Q: How does the starting design, a 73-residue minibinder, sit on its target, the mosquito C-type lectin mosGCTL-1?

Target sequence: MLTKGITLILLLVLVHSSHGDSTPNRKFYIPSIRANWFKANEFCNSLKMRLVAIRSQEDNDAVARYVRTTSKFTDNCSFWIGASDLADEGTFVWVATGEEVTYTNWRENEPNNEGGNEDCIQLAYIPALNYHWSWNDNTCAGQSLYFICESVECDCVQPF

Starting binder: SEELRDAIFQAQFDARVVAVLRERLRRAREAGDEAEARENASNIEEEEAALEASIREVIRVIREEARRRGLGQ

Folding the sequences together gives this model.
Amino acid sequence: MLTKGITLILLLVLVHSSHGDSTPNRKFYIPSIRANWFKANEFCNSLKMRLVAIRSQEDNDAVARYVRTTSKFTDNCSFWIGASDLADEGTFVWVATGEEVTYTNWRENEPNNEGGNEDCIQLAYIPALNYHWSWNDNTCAGQSLYFICESVECDCVQPF
Amino acid sequence: SEELRDAIFQAQFDARVVAVLRERLRRAREAGDEAEARENASNIEEEEAALEASIREVIRVIREEARRRGLGQ
């Protein structure tokens, strides 16, 4: 079985990870975990990552390209991303930075705040429903979805 | 190398996810939560496949780098 091989590789991985990891490139990761938005955010943070922030069409395309390379890509897939309006209804922010969301890629007629509790954003590819890497708002606590973490590199988060 | 470092980072990620899922499964079984246990078991199977693929990729990169350097052997 892979148990002993996993142990050896993990030892090598731990050794290498102690030797500088400051890369300027964003890297995206999708764990094989479905969770509500709160748990998804917590999980990314526990790995010293964050839910992905999509601040431009270029970002949206980069995330889409990444998802297409994974086993989670299907004609009916969606993923939590790192924006919510939980702190101030109607105003979405990227929770990892506090930055207000200005670039959007909503599907037609979104956000609709269906049910009044759809305060979190999912990225979706579902051509049958006209989602082409576009956004939908959804209930933060009630939906279990895959989610996209991104690495945070260097100390370039916010100048204080 | 950058390729090796990236492959190792992916394997680190997958290994940590497997560990979390195994703990969730253990807790679900202790609680007698059959639905939660089934969901975690399915997620474990999927993530273990991802981890296996990540480990294979690390090995592939190591062998490829050895071949590139070993062409002078």

A: It lays two helices against the target. On the first, F13, V17, V20 and L21 cover a largely hydrophobic patch formed by target Y29, I30, P31, I33, F43, L47 and M49, while D6 makes a salt bridge with target K27. On the second, E46 and E47 meet the target loop at S32.

Structures and outcomes alike are computed rather than measured, with each effect drawn from a comparison of modelled interfaces. Every mutant is made from and judged against the parent sequence, meaning the best binder so far.

Q: What does N43→R do in the binder's second helix?

A: The asparagine only grazes target S32 and I33. With arginine, predicted affinity is far lower, and the binder cannot be placed with confidence. A long, positive side chain may be hard to accommodate beside this loop. The starting design remains the parent sequence.

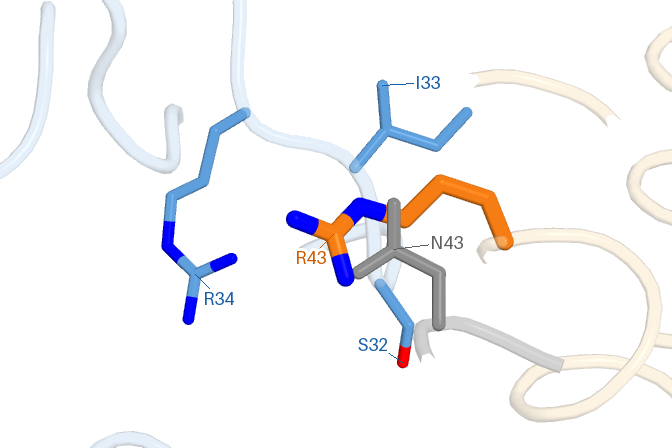
N43→R beside target S32, I33 and R34, with the old side chain gray, the new one orange and target residues blue. Each close-up shows one of several predicted models, with close polar atoms joined by dashes; the text counts only contacts that most of the models share.

Q: What about A11→M with L21→M, in the first helix?

A: A11 brushes target V13, and L21 rests on target I33. This mutant ranks far worse and is set aside. No reliable bound arrangement emerges, so there are no contacts to explain the drop or show which methionine is responsible.

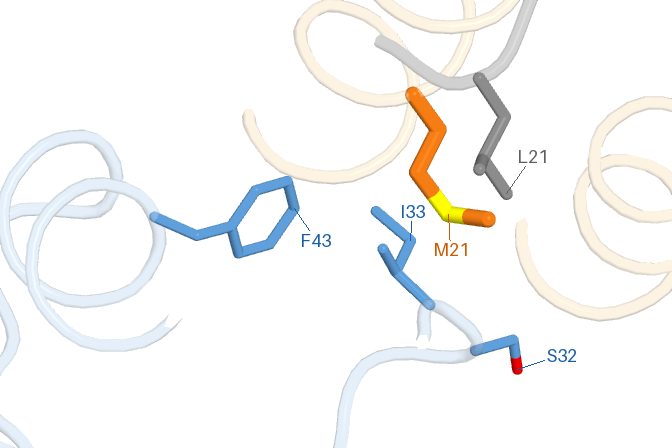
L21→M near target S32, I33 and F43.

Q: And Q10→Y, in the same helix?

A: The glutamine lies against target Y29. Computed binding goes up, and Y10 joins the parent sequence. The tyrosine keeps that contact, reaches target Y66 and hydrogen-bonds to the backbone of target F28. Binder F13 also gains a backbone hydrogen bond with target Y29. Tyrosine probably suits the site by offering both a ring for its aromatic neighbours and a hydrogen-bonding group.

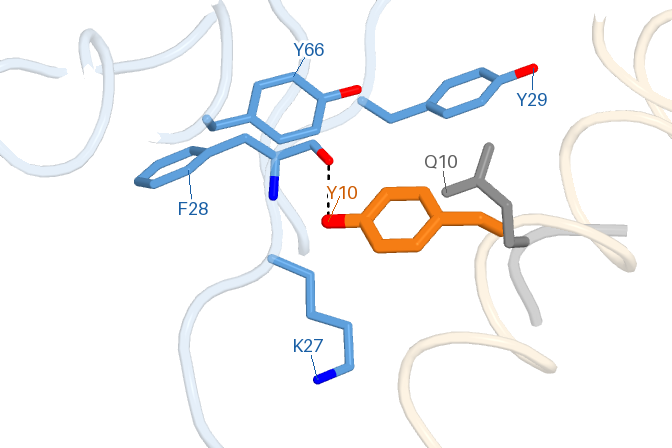
Q10→Y among target K27, F28, Y29 and Y66.

Q: How does F9→Y fare together with E39→V?

A: F9, in the first helix, leans on target K27, while E39, in the second, just reaches target R34. The pair ranks worse and is dropped. Y9 touches target P24 as well as K27, and V39 has no lasting partner. Removing a negative charge near the target arginine could be the cost, but so could the added hydroxyl.

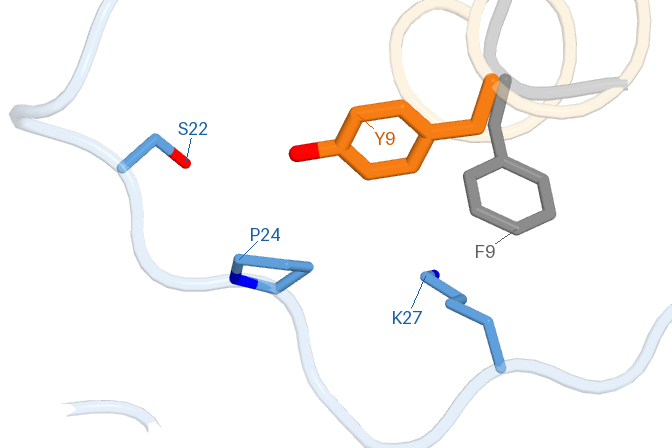
F9→Y near target S22, P24 and K27, with the old binder laid onto the new pose.

Q: What happens with the charge reversal R5→E?

A: R5, early in the first helix, has no consistent contact with the target. Predicted affinity is higher with glutamate, so E5 is carried forward. It sits close to target D21, where like charges should repel, so the contacts do not explain the gain.

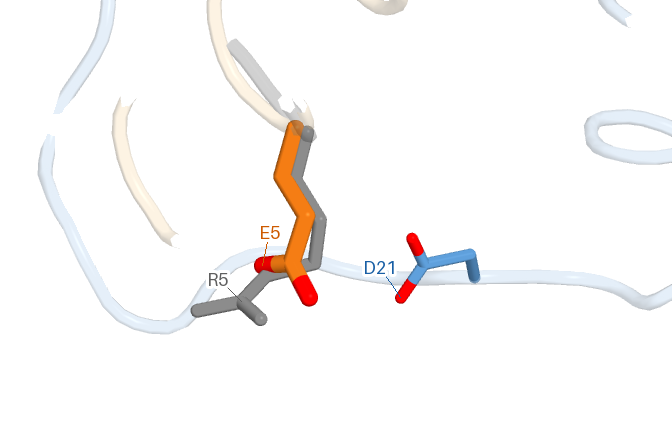
R5→E near target D21, with the old binder superimposed on the new pose.

Q: What about E47→F in the second helix?

A: E47 nestles against target S32, hydrogen-bonding to its side chain and backbone and to target Y29. Computed binding goes down sharply, and E47 stays. The mutant has no dependable position on the target, plausibly because a phenyl ring adds bulk while replacing none of those hydrogen bonds.

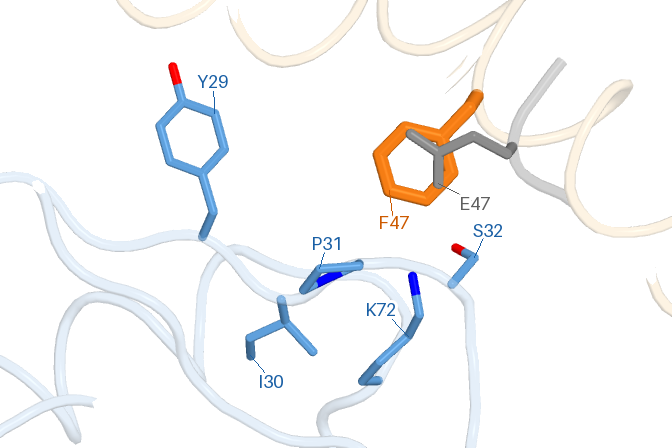
E47→F beside target Y29, P31, S32 and K72.

Q: And N43→H combined with E46→Q?

A: N43 lightly touches target S32 and I33. E46 rests on target S32, forms a salt bridge with target K72 and hydrogen-bonds to target Y146. The mutant ranks worse, so neither substitution is kept. H43 fits more closely against the loop, but Q46 retains only the hydrogen bond. Elsewhere, binder I55 gains target I9 and binder E2 loses its hydrogen bond to target N25. The missing charge at 46 is a likely cause, though the histidine may contribute.

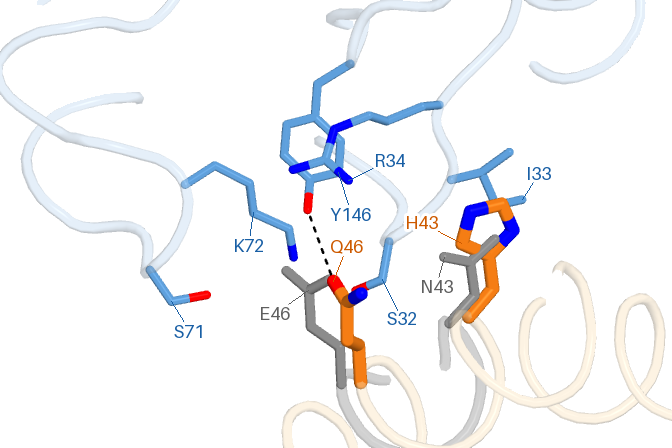
E46→Q and N43→H with target S32, I33, K72 and Y146.

Q: What comes of Q12→L with R16→K, both in the first helix?

A: Q12 touches target V13 and hydrogen-bonds to its backbone, while R16 has no stable contact in the current parent sequence. Together the substitutions rank better, and both are adopted. L12 lies against target I9 and V13, and K16 against target L47. Leucine may suit that hydrophobic target helix, and lysine's carbon chain can also pack, but their contributions cannot be separated.

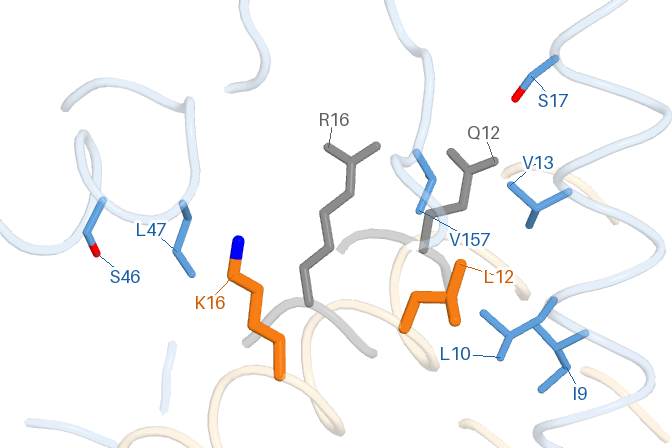
Q12→L and R16→K near target I9, V13 and L47.

Q: How about E5→A with Y10→L?

A: E5 now touches target H16, and Y10 engages target Y29, Y66 and the F28 backbone. Predicted affinity is much lower, leaving the parent sequence as it is. A5 has no regular partner, and L10 keeps only target Y29. Binder F13 gains target P31, but F13 and D14 lose hydrogen bonds with target Y29, and binder F9 leaves target K27. Losing the tyrosine probably matters, given its earlier benefit, although A5 may share the blame.

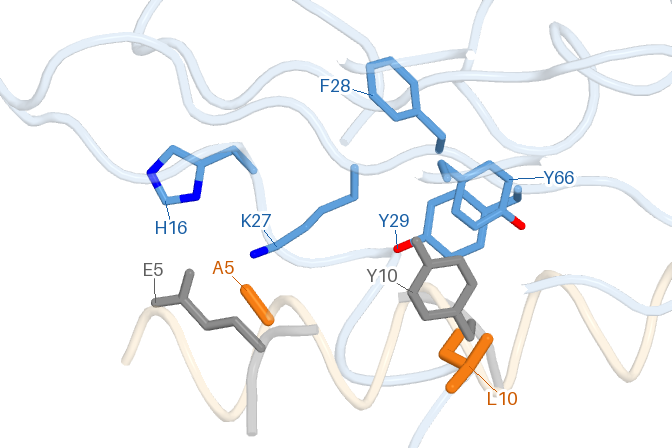
Y10→L and E5→A with target H16, F28, Y29 and Y66.

Q: What do E2→S and F9→D do together?

A: E2, in the binder's opening loop, hydrogen-bonds to target N25, and F9 lies along target K27. Computed binding goes up, and both enter the parent sequence. S2 makes no persistent contact, while D9 stays against the lysine and adds a salt bridge. Binder F13 gains target I30 and P31, though several contacts with target Y29 disappear. The new charge pair is a plausible reason, but this mutant does not isolate it.

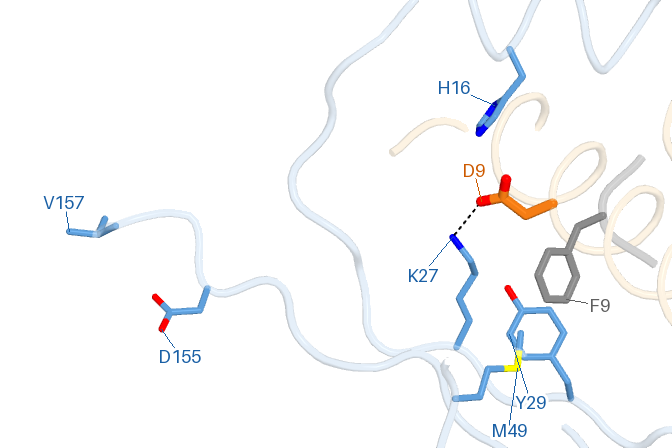
F9→D near target H16, K27, Y29 and M49.

Q: And E46→W alongside E47→D?

A: Both glutamates sit on target S32, with E47 hydrogen-bonding to it and E46 reaching target K72 and Y146. This mutant ranks far worse and is discarded. Its placement on the target is uncertain. Tryptophan removes a charge and aspartate shortens the reach, and either could disrupt this polar cluster.

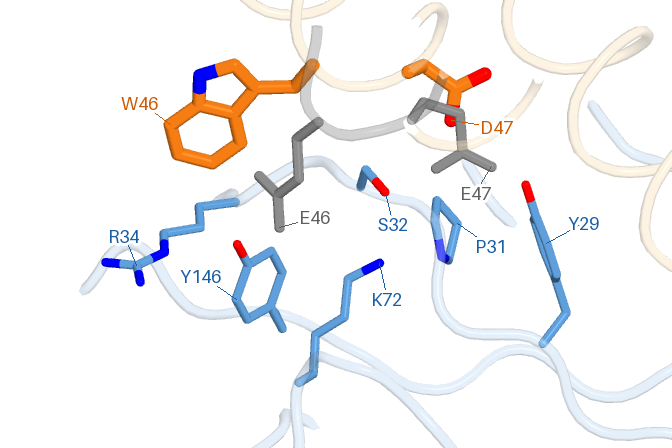
E46→W and E47→D around target S32, K72 and Y146.

Q: What about Y10→Q with N43→K?

A: Y10 still engages target F28, Y29 and Y66, and N43 now rests on target S32. Computed binding goes down steeply, so both residues stay. Q10 contacts only target Y29, K43 hardly reaches target S32, and binder E46 loses all three of its partners. Both helices seem to suffer, with the new lysine perhaps drawing E46 away from the target.

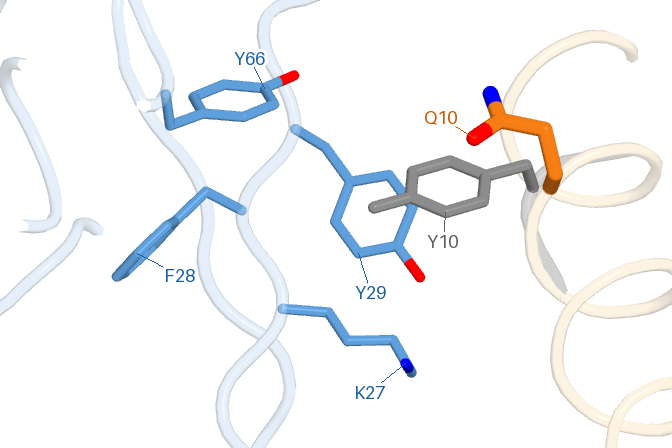
Y10→Q among target K27, F28, Y29 and Y66.

Q: How does V20→M fare in the first helix?

A: The valine makes glancing contact with target F43. Predicted affinity is about the same, and V20 is retained. Methionine settles against target F43 and L47, while binder D9 loses its packing against target K27. Extra hydrophobic contact here apparently brings no net benefit.

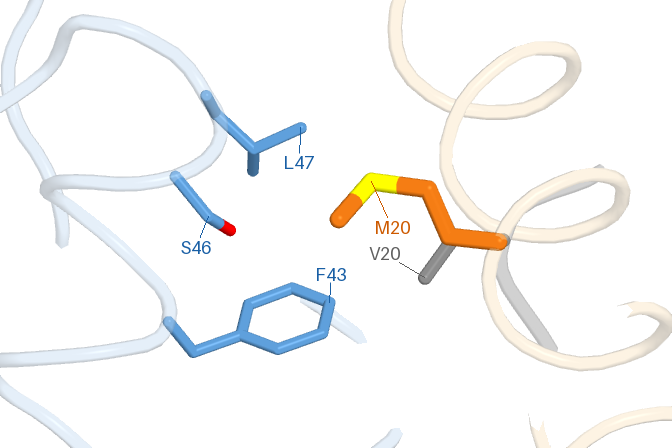
V20→M beside target F43, S46 and L47.

Q: And E52→A in the second helix?

A: E52 only skims target L2. The ranking hardly moves, so the parent sequence stands. Alanine has no steady partner, and binder I8 loses touch with target L12, which suggests that these contacts contribute little.

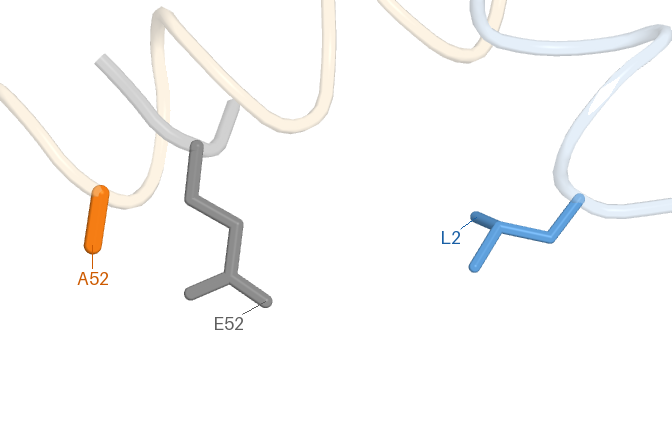
E52→A near target L2.

Q: What does E46→R do?

A: E46 has its salt bridge to target K72 and its contacts with target S32 and Y146. Predicted affinity is lower, and the glutamate stays. Arginine keeps just a faint contact with target S32, although binder V20 gains packing against target F43. A positive charge is probably unwelcome so near the target lysine.

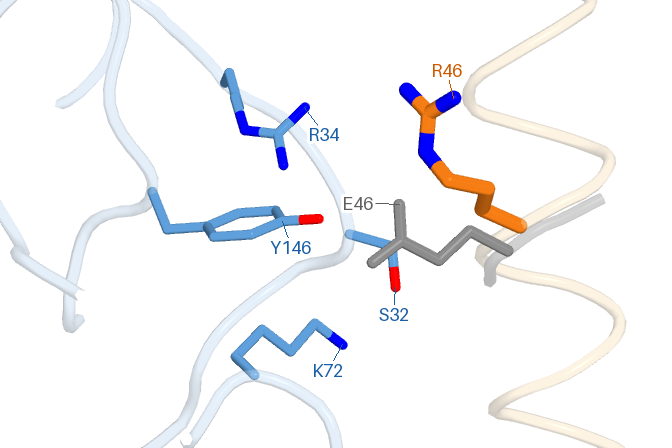
E46→R with target S32, R34, K72 and Y146.

Q: What about D9→Y?

A: D9 lies against target K27 and pairs with its charge. The tyrosine mutant ranks worse and is not kept. It preserves the packing without the salt bridge. Binder F13 loses target I30 and P31, while binder D14 and V17 regain target Y29 and binder V20 meets target F43. This supports the idea that position 9 is better served by an acid than by an aromatic ring.

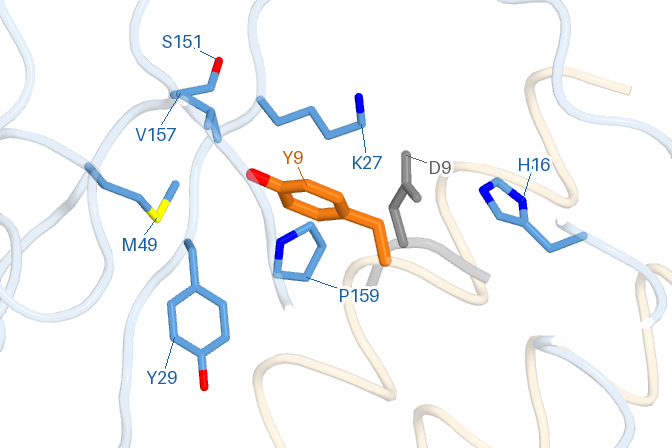
D9→Y near target H16, K27, Y29 and M49.

Q: And E48→K in the second helix?

A: E48 has no sustained contact with the target. Computed binding is essentially unchanged, and the substitution is left out. Lysine finds no partner either, and although binder D9 loses its packing against target K27, the charge at 48 seems unimportant.

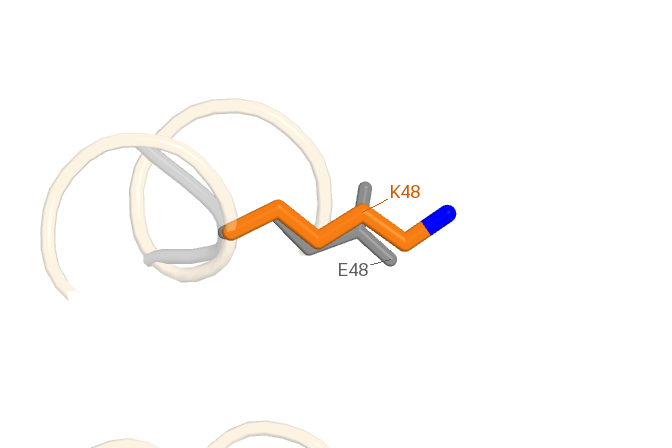
E48→K with the old binder laid onto the new pose and no target residue close enough to draw.

Q: What happens with E46→D?

A: The glutamate spans target S32, K72 and Y146. Aspartate ranks about level with it, so E46 remains. The shorter side chain only brushes target S32 and Y146, with no salt bridge or hydrogen bond, and binder D9 loses its packing against target K27. Since the mutants with glutamine, tryptophan or arginine here all rank worse, negative charge may matter more than the exact contacts.

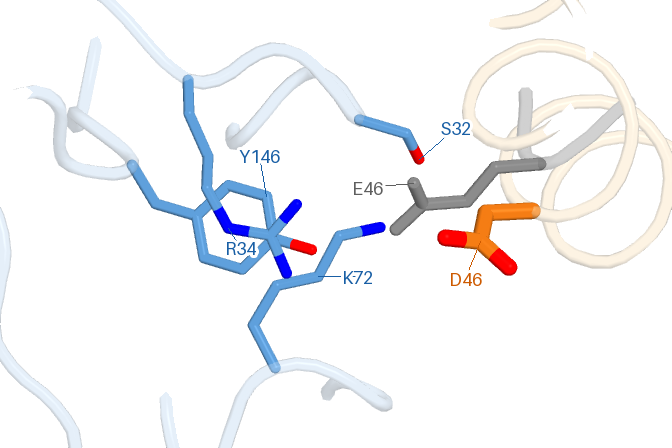
E46→D beside target S32, R34, K72 and Y146.

Q: And D6→Q in the first helix?

A: D6 rests against target K27 and forms a salt bridge with it. Computed binding goes down, so D6 is kept. Glutamine makes no lasting contact, and binder V20 gains packing against target F43. The target lysine appears to favor having both acids nearby, with D9 unable to cover for D6.

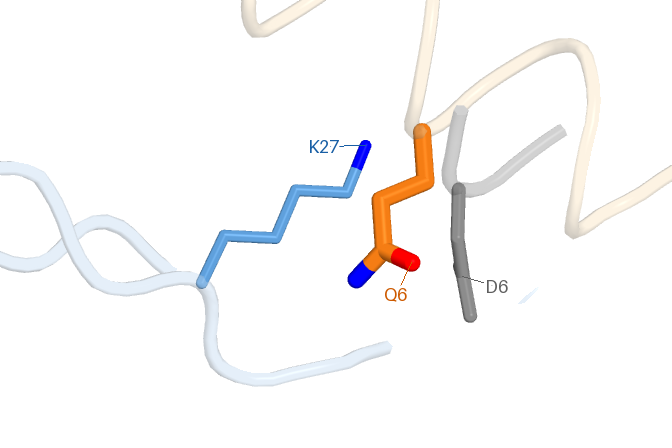
D6→Q next to target K27.

Q: Which design is best overall?

A: It carries E2→S, R5→E, F9→D, Q10→Y, Q12→L and R16→K. It ranks far better than the start, and its interface is predicted with confidence.

Final binder: SSELEDAIDYALFDAKVVAVLRERLRRAREAGDEAEARENASNIEEEEAALEASIREVIRVIREEARRRGLGQ

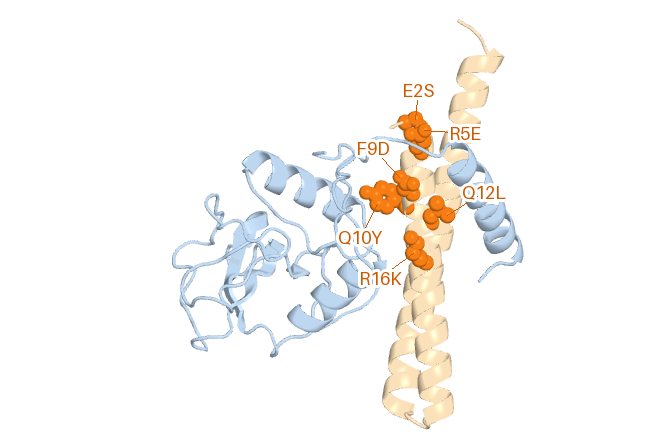
The whole final complex, with the target pale blue, the binder pale orange and side chains that differ from the start as orange spheres.

Q: What does this target want from a binder?

A: On the first helix, the predictions favor acids at 6 and 9 to pair with target K27, and tyrosine at 10 to meet target Y29, Y66 and the F28 backbone. Hydrophobic F13, V17 and L21 cover the patch around target P31, I33 and F43, though none is tested alone. L12 and K16 are favored as a pair, against target V13 and L47, and E5 helps for reasons the contacts leave open.

On the second helix, the predictions favor a negative charge at 46 near target K72, glutamate at 47 to hydrogen-bond with target S32, and the small, neutral asparagine at 43. The substitutions at 20, 48 and 52 make little difference. For predicted affinity, the things to avoid are long positive side chains at 43 or 46, bulky aromatics in place of the acids at 46 and 47, and the loss of Y10 or of either acid facing target K27.